Fitting a minibinder to a bacterial ferredoxin

The surface this binder covers is a patch of strands and loops on a bacterial 2Fe-2S ferredoxin, where hydrophobic side chains lie among acidic and polar ones. The binder is a helical protein of 88 residues. All structures and outcomes here are computed predictions, and real binding may differ.

Target sequence: MPQLIILPHEELCPEGVVIEVEKGISVCNALLANDIEIEHACEMSNACTTCHIYVREGFDSIAESDETEDDLLDKAWGLDPDSRLSCQAIVDNADLVIEIPKYTINQVSENH

Starting binder: QHYGADLSMPEMRAFVERHAREMLRRYARRNGLSLERELRRHADLWQDFHREMEEGAEAMRRMSLEEIKMLVAIYVLIMIARMERRRQ

The binder's fourth helix lays A73, I74, L77 and A81 across the patch around target I5, L7, P8 and V18. Binder R26, R85 and Q88 reach target E15, D95 and E20, respectively. Each mutant is made from, and compared with, the best design so far, called the incumbent.

What does E84Y/R85M do to binding? In the fourth helix, E84 grazes target Q3, while R85 hydrogen-bonds to target Q3 and the M1 backbone and forms a salt bridge with target D95. Predicted binding falls sharply, and the mutant cannot be placed reliably. Methionine lacks arginine's charge and hydrogen-bond donors, a likely cause, though the tyrosine may contribute.

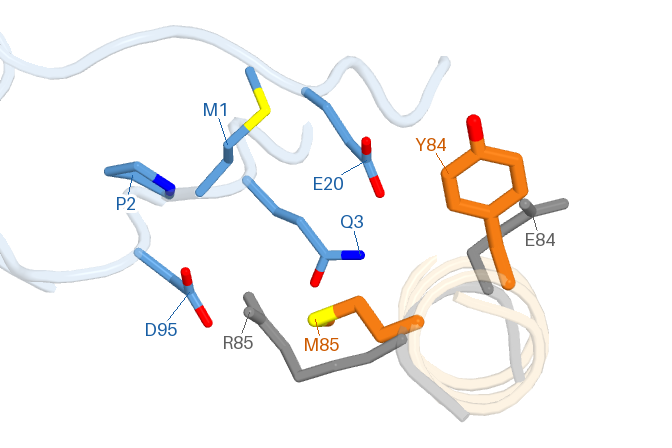
R85M and E84Y laid onto the earlier pose near target M1, Q3, E20 and D95, with old side chains gray, new ones orange and target residues blue. Here and below, any dashes link polar atoms that lie close in one sampled model; a bond that most other predictions lack is treated as absent in the text.

Would A73Y/A81F hold the target more firmly? A73 rests on target P8, and A81 sits against target I5 and V18 with a backbone hydrogen bond to Q3. No, the predicted hold is far weaker, with no dependable pose. Aromatic rings probably need more room than this close approach allows.

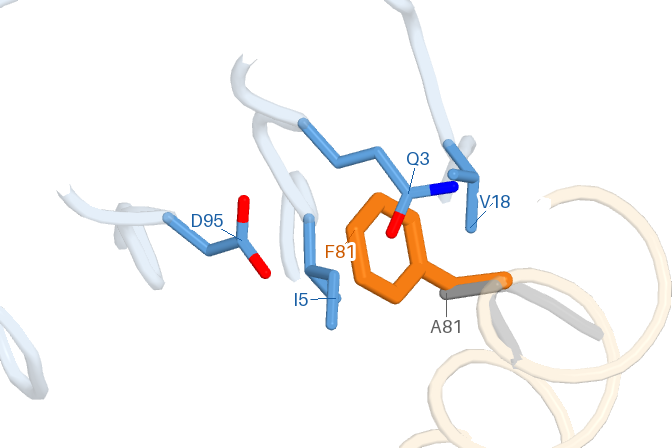
A81F laid onto the earlier pose, beside target Q3, I5, V18 and D95.

Should Y3F/E84Q bind worse than the incumbent? Binder Y3 is in a loop with no steady target contact, and E84 only brushes target Q3. No, it should bind better, and it becomes the incumbent. Q84 lightly touches target Q3, V18 and E20, and binder I80 now packs against target V18. Removing a negative charge near target E20 may help, but the two changes are not tested separately.

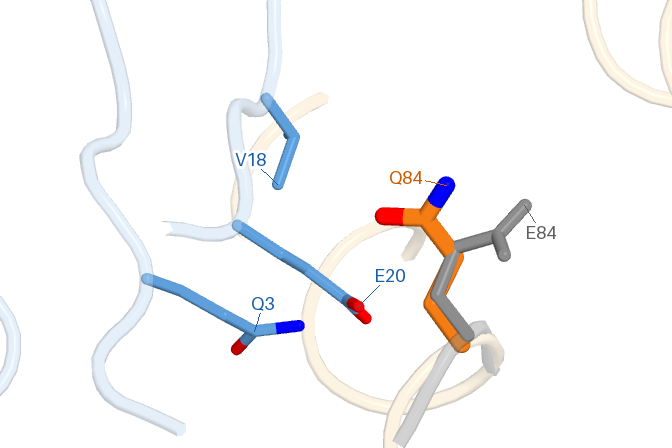
E84Q with target Q3, V18 and E20.

How does binding shift, if at all, with M23H/M70W/A81N? M23, in the first helix, skims target E15, while M70, in the fourth, leans on target P8, and A81 faces target I5 and V18. The prediction shifts far downward and gives no clear arrangement. Asparagine may be too large and polar for position 81, or tryptophan may crowd target P8.

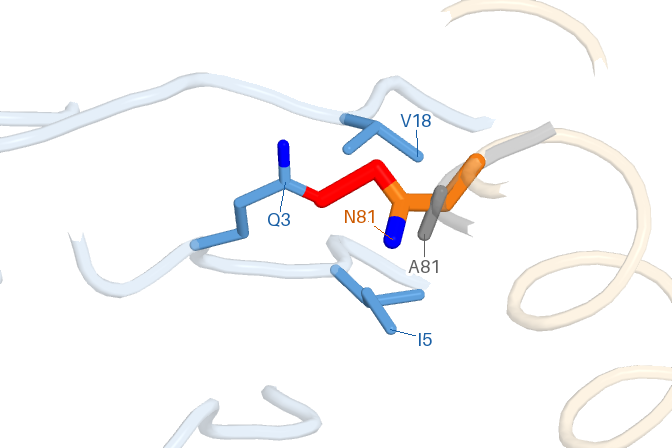
A81N with target Q3, I5 and V18.

What is the impact of M23N/M70V/I80V? The old residues meet target E15 (faintly), P8 and V18, respectively. Computed binding strength decreases, and the binder's placement becomes uncertain. All three side chains get shorter, so lost packing is a plausible cause.

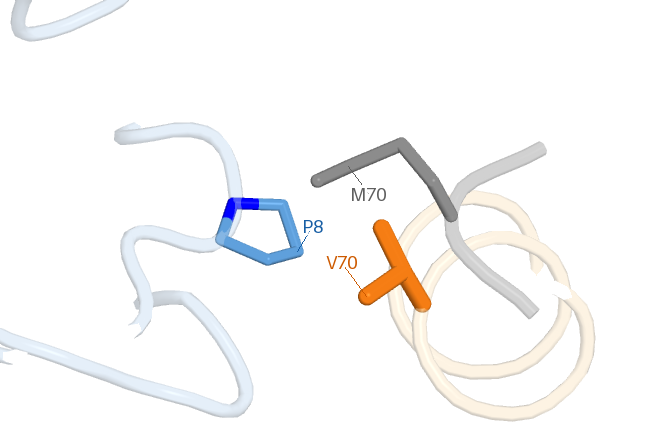
M70V with target P8.

Would M70I/A73I/L77Q give a firmer grip? M70 and A73 both touch target P8, and L77 lies at the center, against target I5, P8, G16, V17 and V18. No, the modelled grip is much looser, with no trustworthy pose. Burying a polar amide in place of leucine is probably costly, and isoleucine may be too bulky at 73.

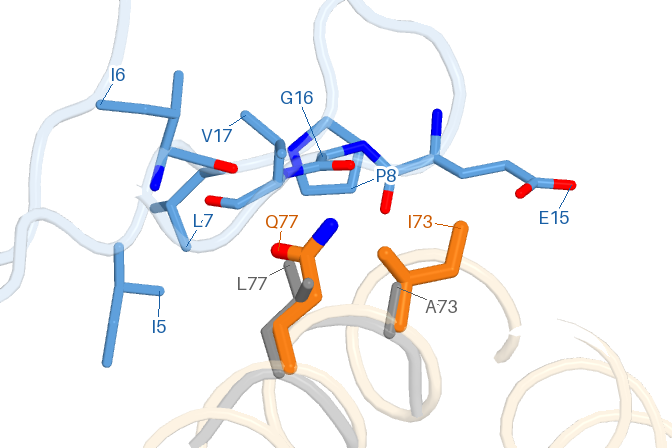
L77Q and A73I laid onto the earlier pose, near target I5, L7, P8, G16 and V17.

Is R26Y/L77K likely to bind worse? R26 forms a salt bridge from the first helix to target E15, and L77 covers the hydrophobic center. Yes, it is predicted to be far worse, and no convincing complex emerges. The changes remove a charge partner and put a charge on a greasy surface, and either could be responsible.

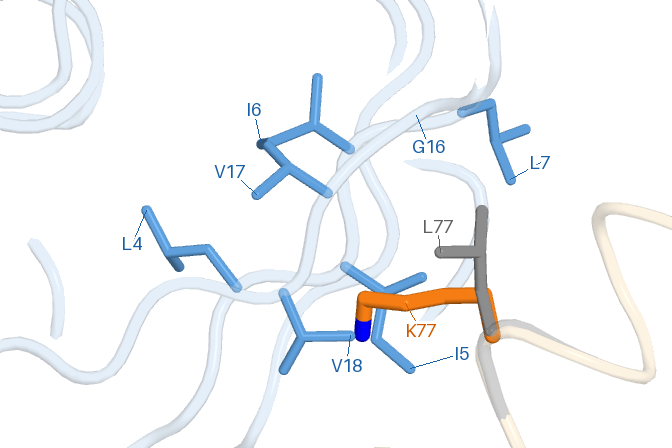
L77K laid onto the earlier pose, near target I5, L7, G16, V17 and V18.

Which way, if any, does S34N/I74K move binding? S34 is a loop residue without lasting target contact, and I74 packs against target L7. Predicted binding moves strongly upward, making this the incumbent. K74 keeps the L7 contact and adds a salt bridge to target E57. Binder R30 now pairs with target E15, I78 meets target I5, M70 moves from target P8 to L7, and L77 gives up target V17 and V18. Lysine seems to suit this border, with a hydrocarbon stem for the leucine and a charged tip for the glutamate, although S34N may share the credit.

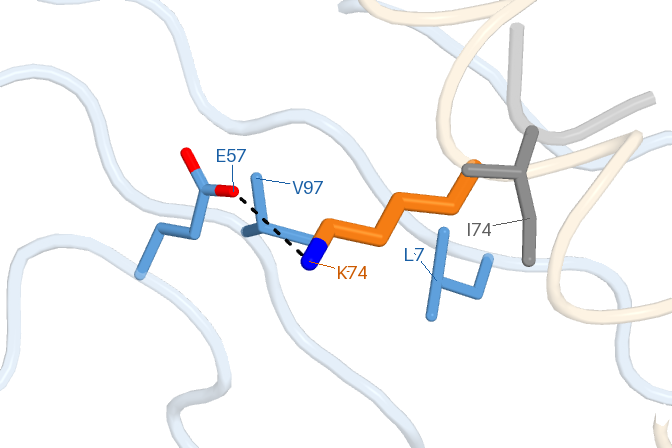
I74K with target L7, E57 and V97.

What effect does H19E/R25E/A59E have? H19 and R25 are in the first helix and A59 is in the third, and none steadily touches the target. Predicted binding strength increases, and all three changes carry forward. The glutamates make no steady contact either, though binder R30 now packs against target E15 as well as pairing with it. The contacts do not clearly explain the gain.

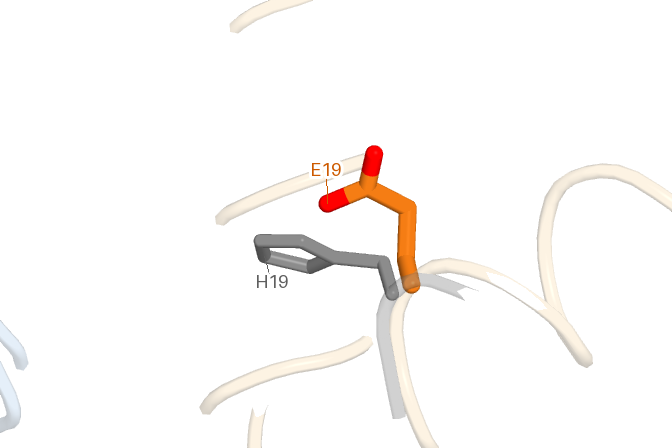
H19E, with no target residue close enough to draw.

Would the binder hold on more tightly with R26M/Q88N? R26 pairs with target E15, and Q88, the binder's last residue, hydrogen-bonds to target E20. No, it is expected to hold much less tightly. N88 keeps the hydrogen bond and M26 still lies against E15, but its salt bridge is gone, as is R30's packing there. The disturbed hold on E15 is the likelier cause.

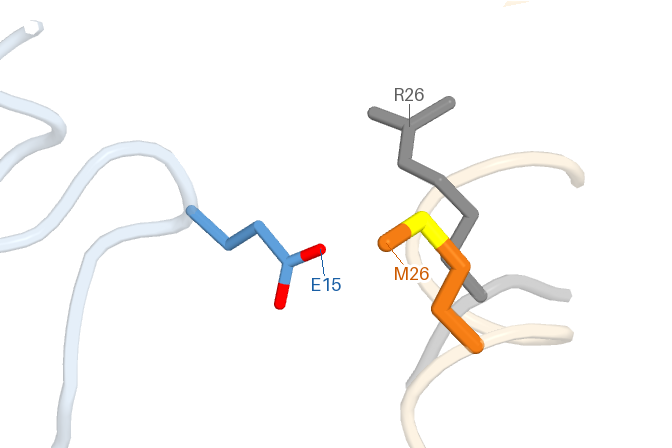
R26M with target E15.

Should D6E/R26A/R85K fall behind the incumbent? Loop residue D6 has no steady target contact, R26 pairs with target E15, and R85 engages target M1, Q3 and D95. Yes, predicted binding is worse. K85 keeps the D95 salt bridge but loses the hydrogen bonds, A26 hardly reaches E15, and R30 stops packing there. Either site could account for the drop.

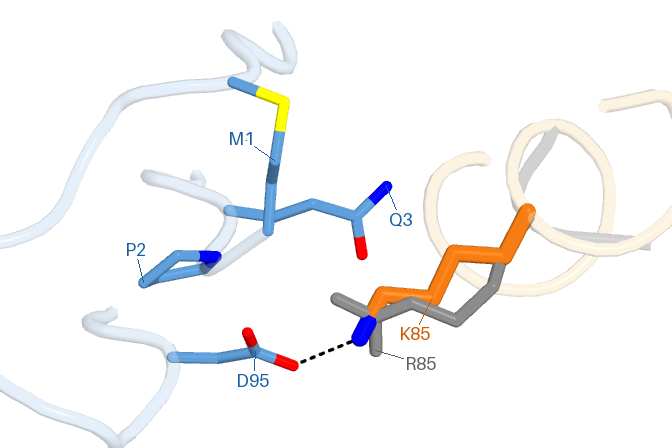
R85K with target M1, P2, Q3 and D95.

How does binding respond to R26K/Q84W? R26 both packs and pairs with target E15, while Q84 just brushes target V18. It drops steeply in the prediction. W84 gains a hydrogen bond to target E20 and K26 keeps the salt bridge, but neither K26 nor R30 packs against E15. Charge alone may not replace arginine, though the tryptophan could also be at fault.

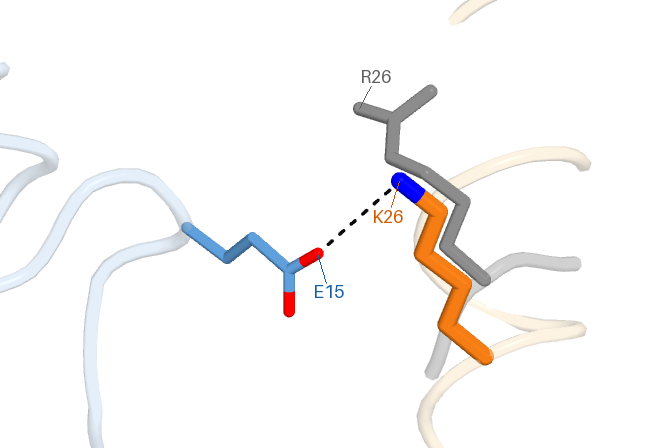
R26K with target E15.

What does M9S/E36D/K74Y do to binding strength? M9 and E36, in the first and second helices, make no steady target contact, while K74 touches target L7 and pairs with E57. Computed strength decreases greatly. Y74 packs against target L7, E57 and V97 and hydrogen-bonds to E57, and nearby packing rearranges. This suggests that the added surface cannot make up for the salt bridge, with the other two changes as a caveat.

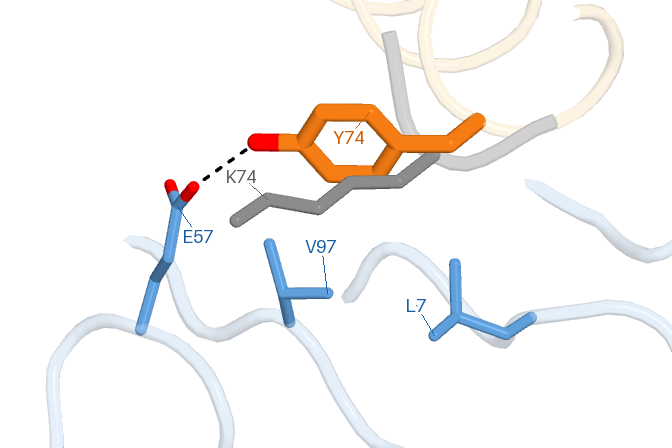
K74Y with target L7, E57 and V97.

Would R26H/K74R/A81S make the hold firmer? R26 and K74 pair with target E15 and E57, and A81 nestles against target Q3, I5 and V18. No, the predicted hold is far less firm. R74 keeps its salt bridge and S81 its neighbors, but H26 offers E15 only a hydrogen bond. L77 trades target I5 for V17 and V18, and R85 loses its hydrogen bond to target Q3. A weaker link to E15 and a nudged fourth helix may both matter.

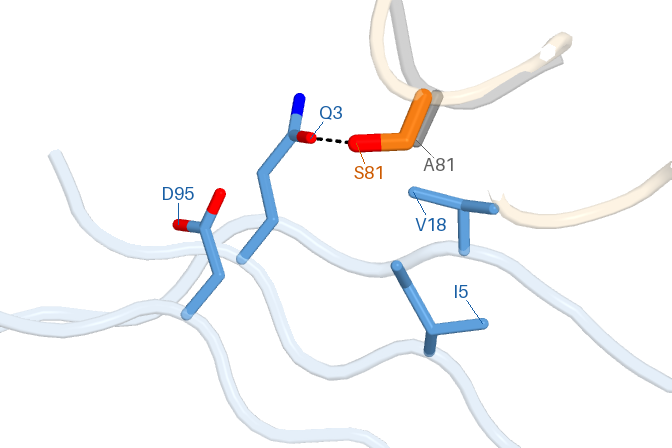
A81S with target Q3, I5, V18 and D95.

Should we expect poorer binding from L77M/A81R? L77 covers target I5, L7, P8 and G16, and A81 sits a turn away on target I5 and V18. Yes, the prediction is much poorer, and the pose is unresolved. Arginine probably cannot fit in alanine's space, and methionine's own effect is unknown.

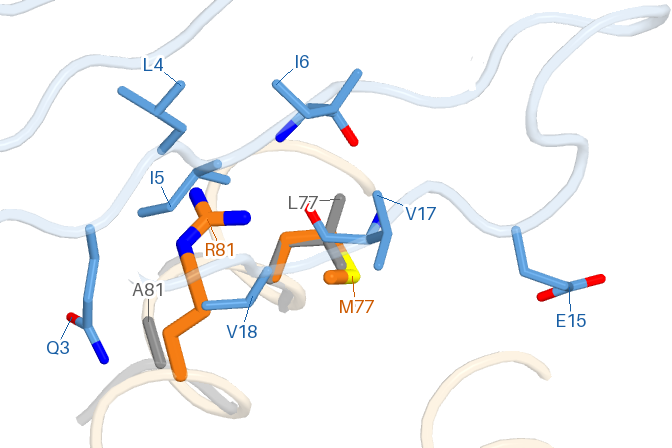
L77M and A81R laid onto the earlier pose, near target Q3, I5, V17 and V18.

Does binding shift with R26A/R30M? Both first-helix arginines lie against target E15 and form salt bridges with it. Modelled binding shifts downward. The replacements scarcely touch E15, so the lost pairing is the likely reason. The contacts do not explain why both mutants carrying R26A suffer less than those with larger replacements at 26.

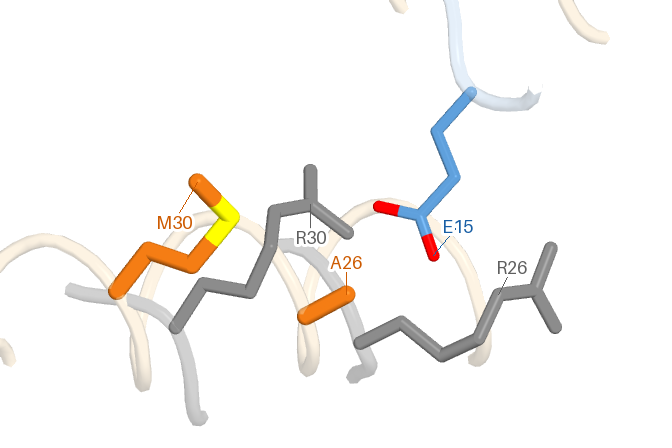
R26A and R30M with target E15.

How does M23Q/R30Q/R85M affect binding? M23 grazes target E15, R30 pairs with it, and R85 ties into target M1, Q3 and D95. Predicted strength falls a long way, leaving no reliable placement. Removing positive charges on both sides of the patch is a reasonable explanation.

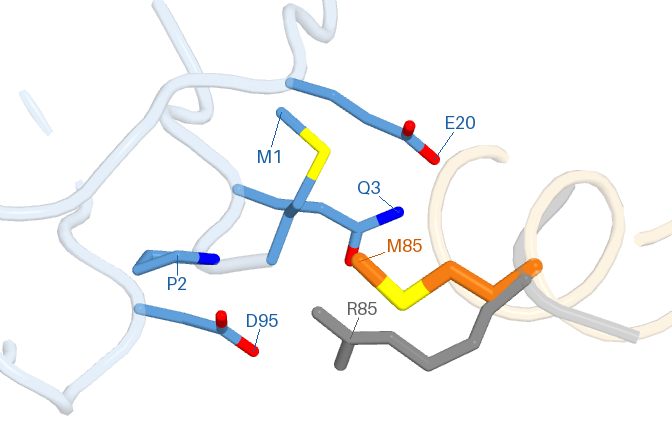
R85M laid onto the earlier pose, near target M1, Q3, E20 and D95.

Would M23V/Q84Y grip more firmly? M23 and Q84 make only glancing contact, with target E15 and V18 respectively. No, the expected grip is much weaker. Y84 packs against V18, but V23 loses touch with the target and R30 no longer packs against E15. These small differences do not readily explain so large a drop.

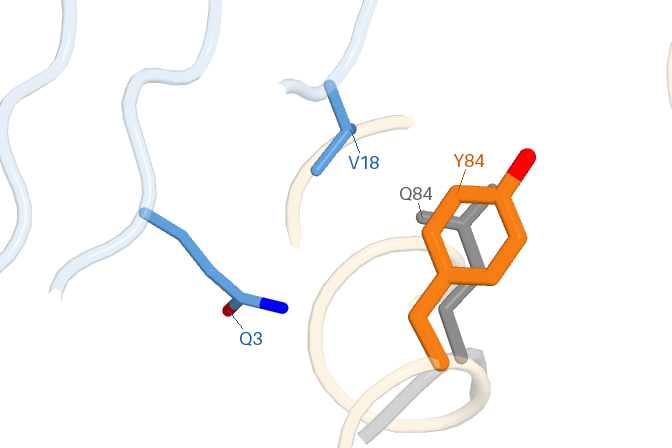
Q84Y with target Q3 and V18.

Should R30E/A81L bind less well than the incumbent? R30 pairs with target E15, and A81 fits against target I5 and V18. Yes, far less well in the prediction, which settles on no clear pose. Glutamate probably repels E15, and leucine, although hydrophobic, may be too large for position 81.

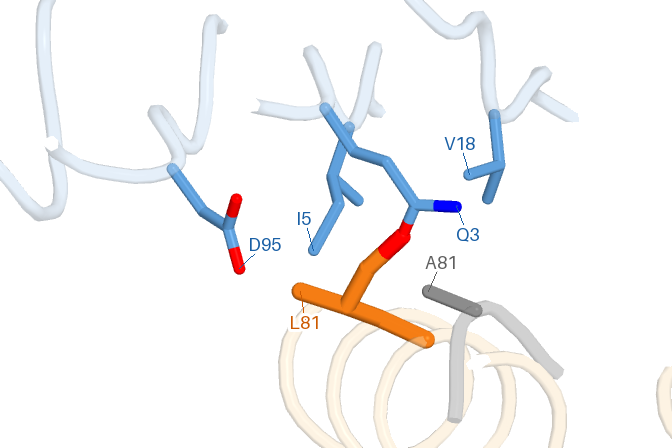
A81L with target Q3, I5, V18 and D95.

The best design overall therefore carries Y3F/H19E/R25E/S34N/A59E/I74K/E84Q. It is predicted to bind far better than the start, with a confidently modelled interface.

Final binder: QHFGADLSMPEMRAFVEREAREMLERYARRNGLNLERELRRHADLWQDFHREMEEGAEEMRRMSLEEIKMLVAKYVLIMIARMQRRRQ

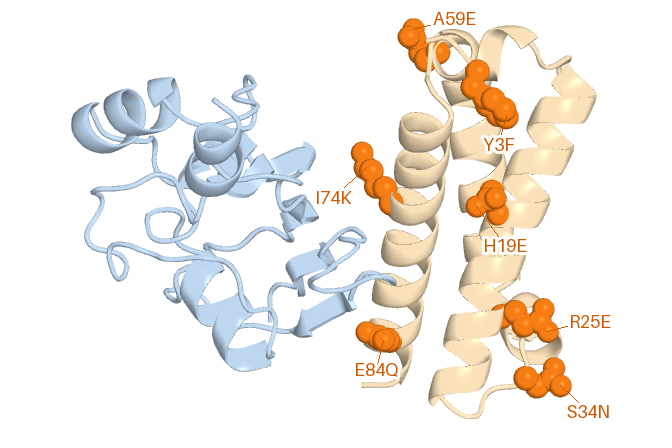
The final complex, with the target pale blue, the binder pale orange and side chains that differ from the start as orange spheres.

The predictions favor a helix lying close against target I5, L7, P8 and V18, with leucine at binder position 77, alanines at 73 and 81, and hydrophobic support from M70 and I78. Around that center they favor long, positive side chains: arginines at 26 and 30 for target E15, lysine at 74 for target L7 and E57, and arginine at 85 for target M1, Q3 and D95. Glutamine appears to suit 84, and an amide at 88 reaches target E20.

Every mutant combines changes, so these preferences are inferences. Still, the predictions argue against enlarging 73 or 81, putting a polar or charged residue at 77, placing an aromatic ring at 74 or 84, or replacing the arginines that meet the target's acidic rim.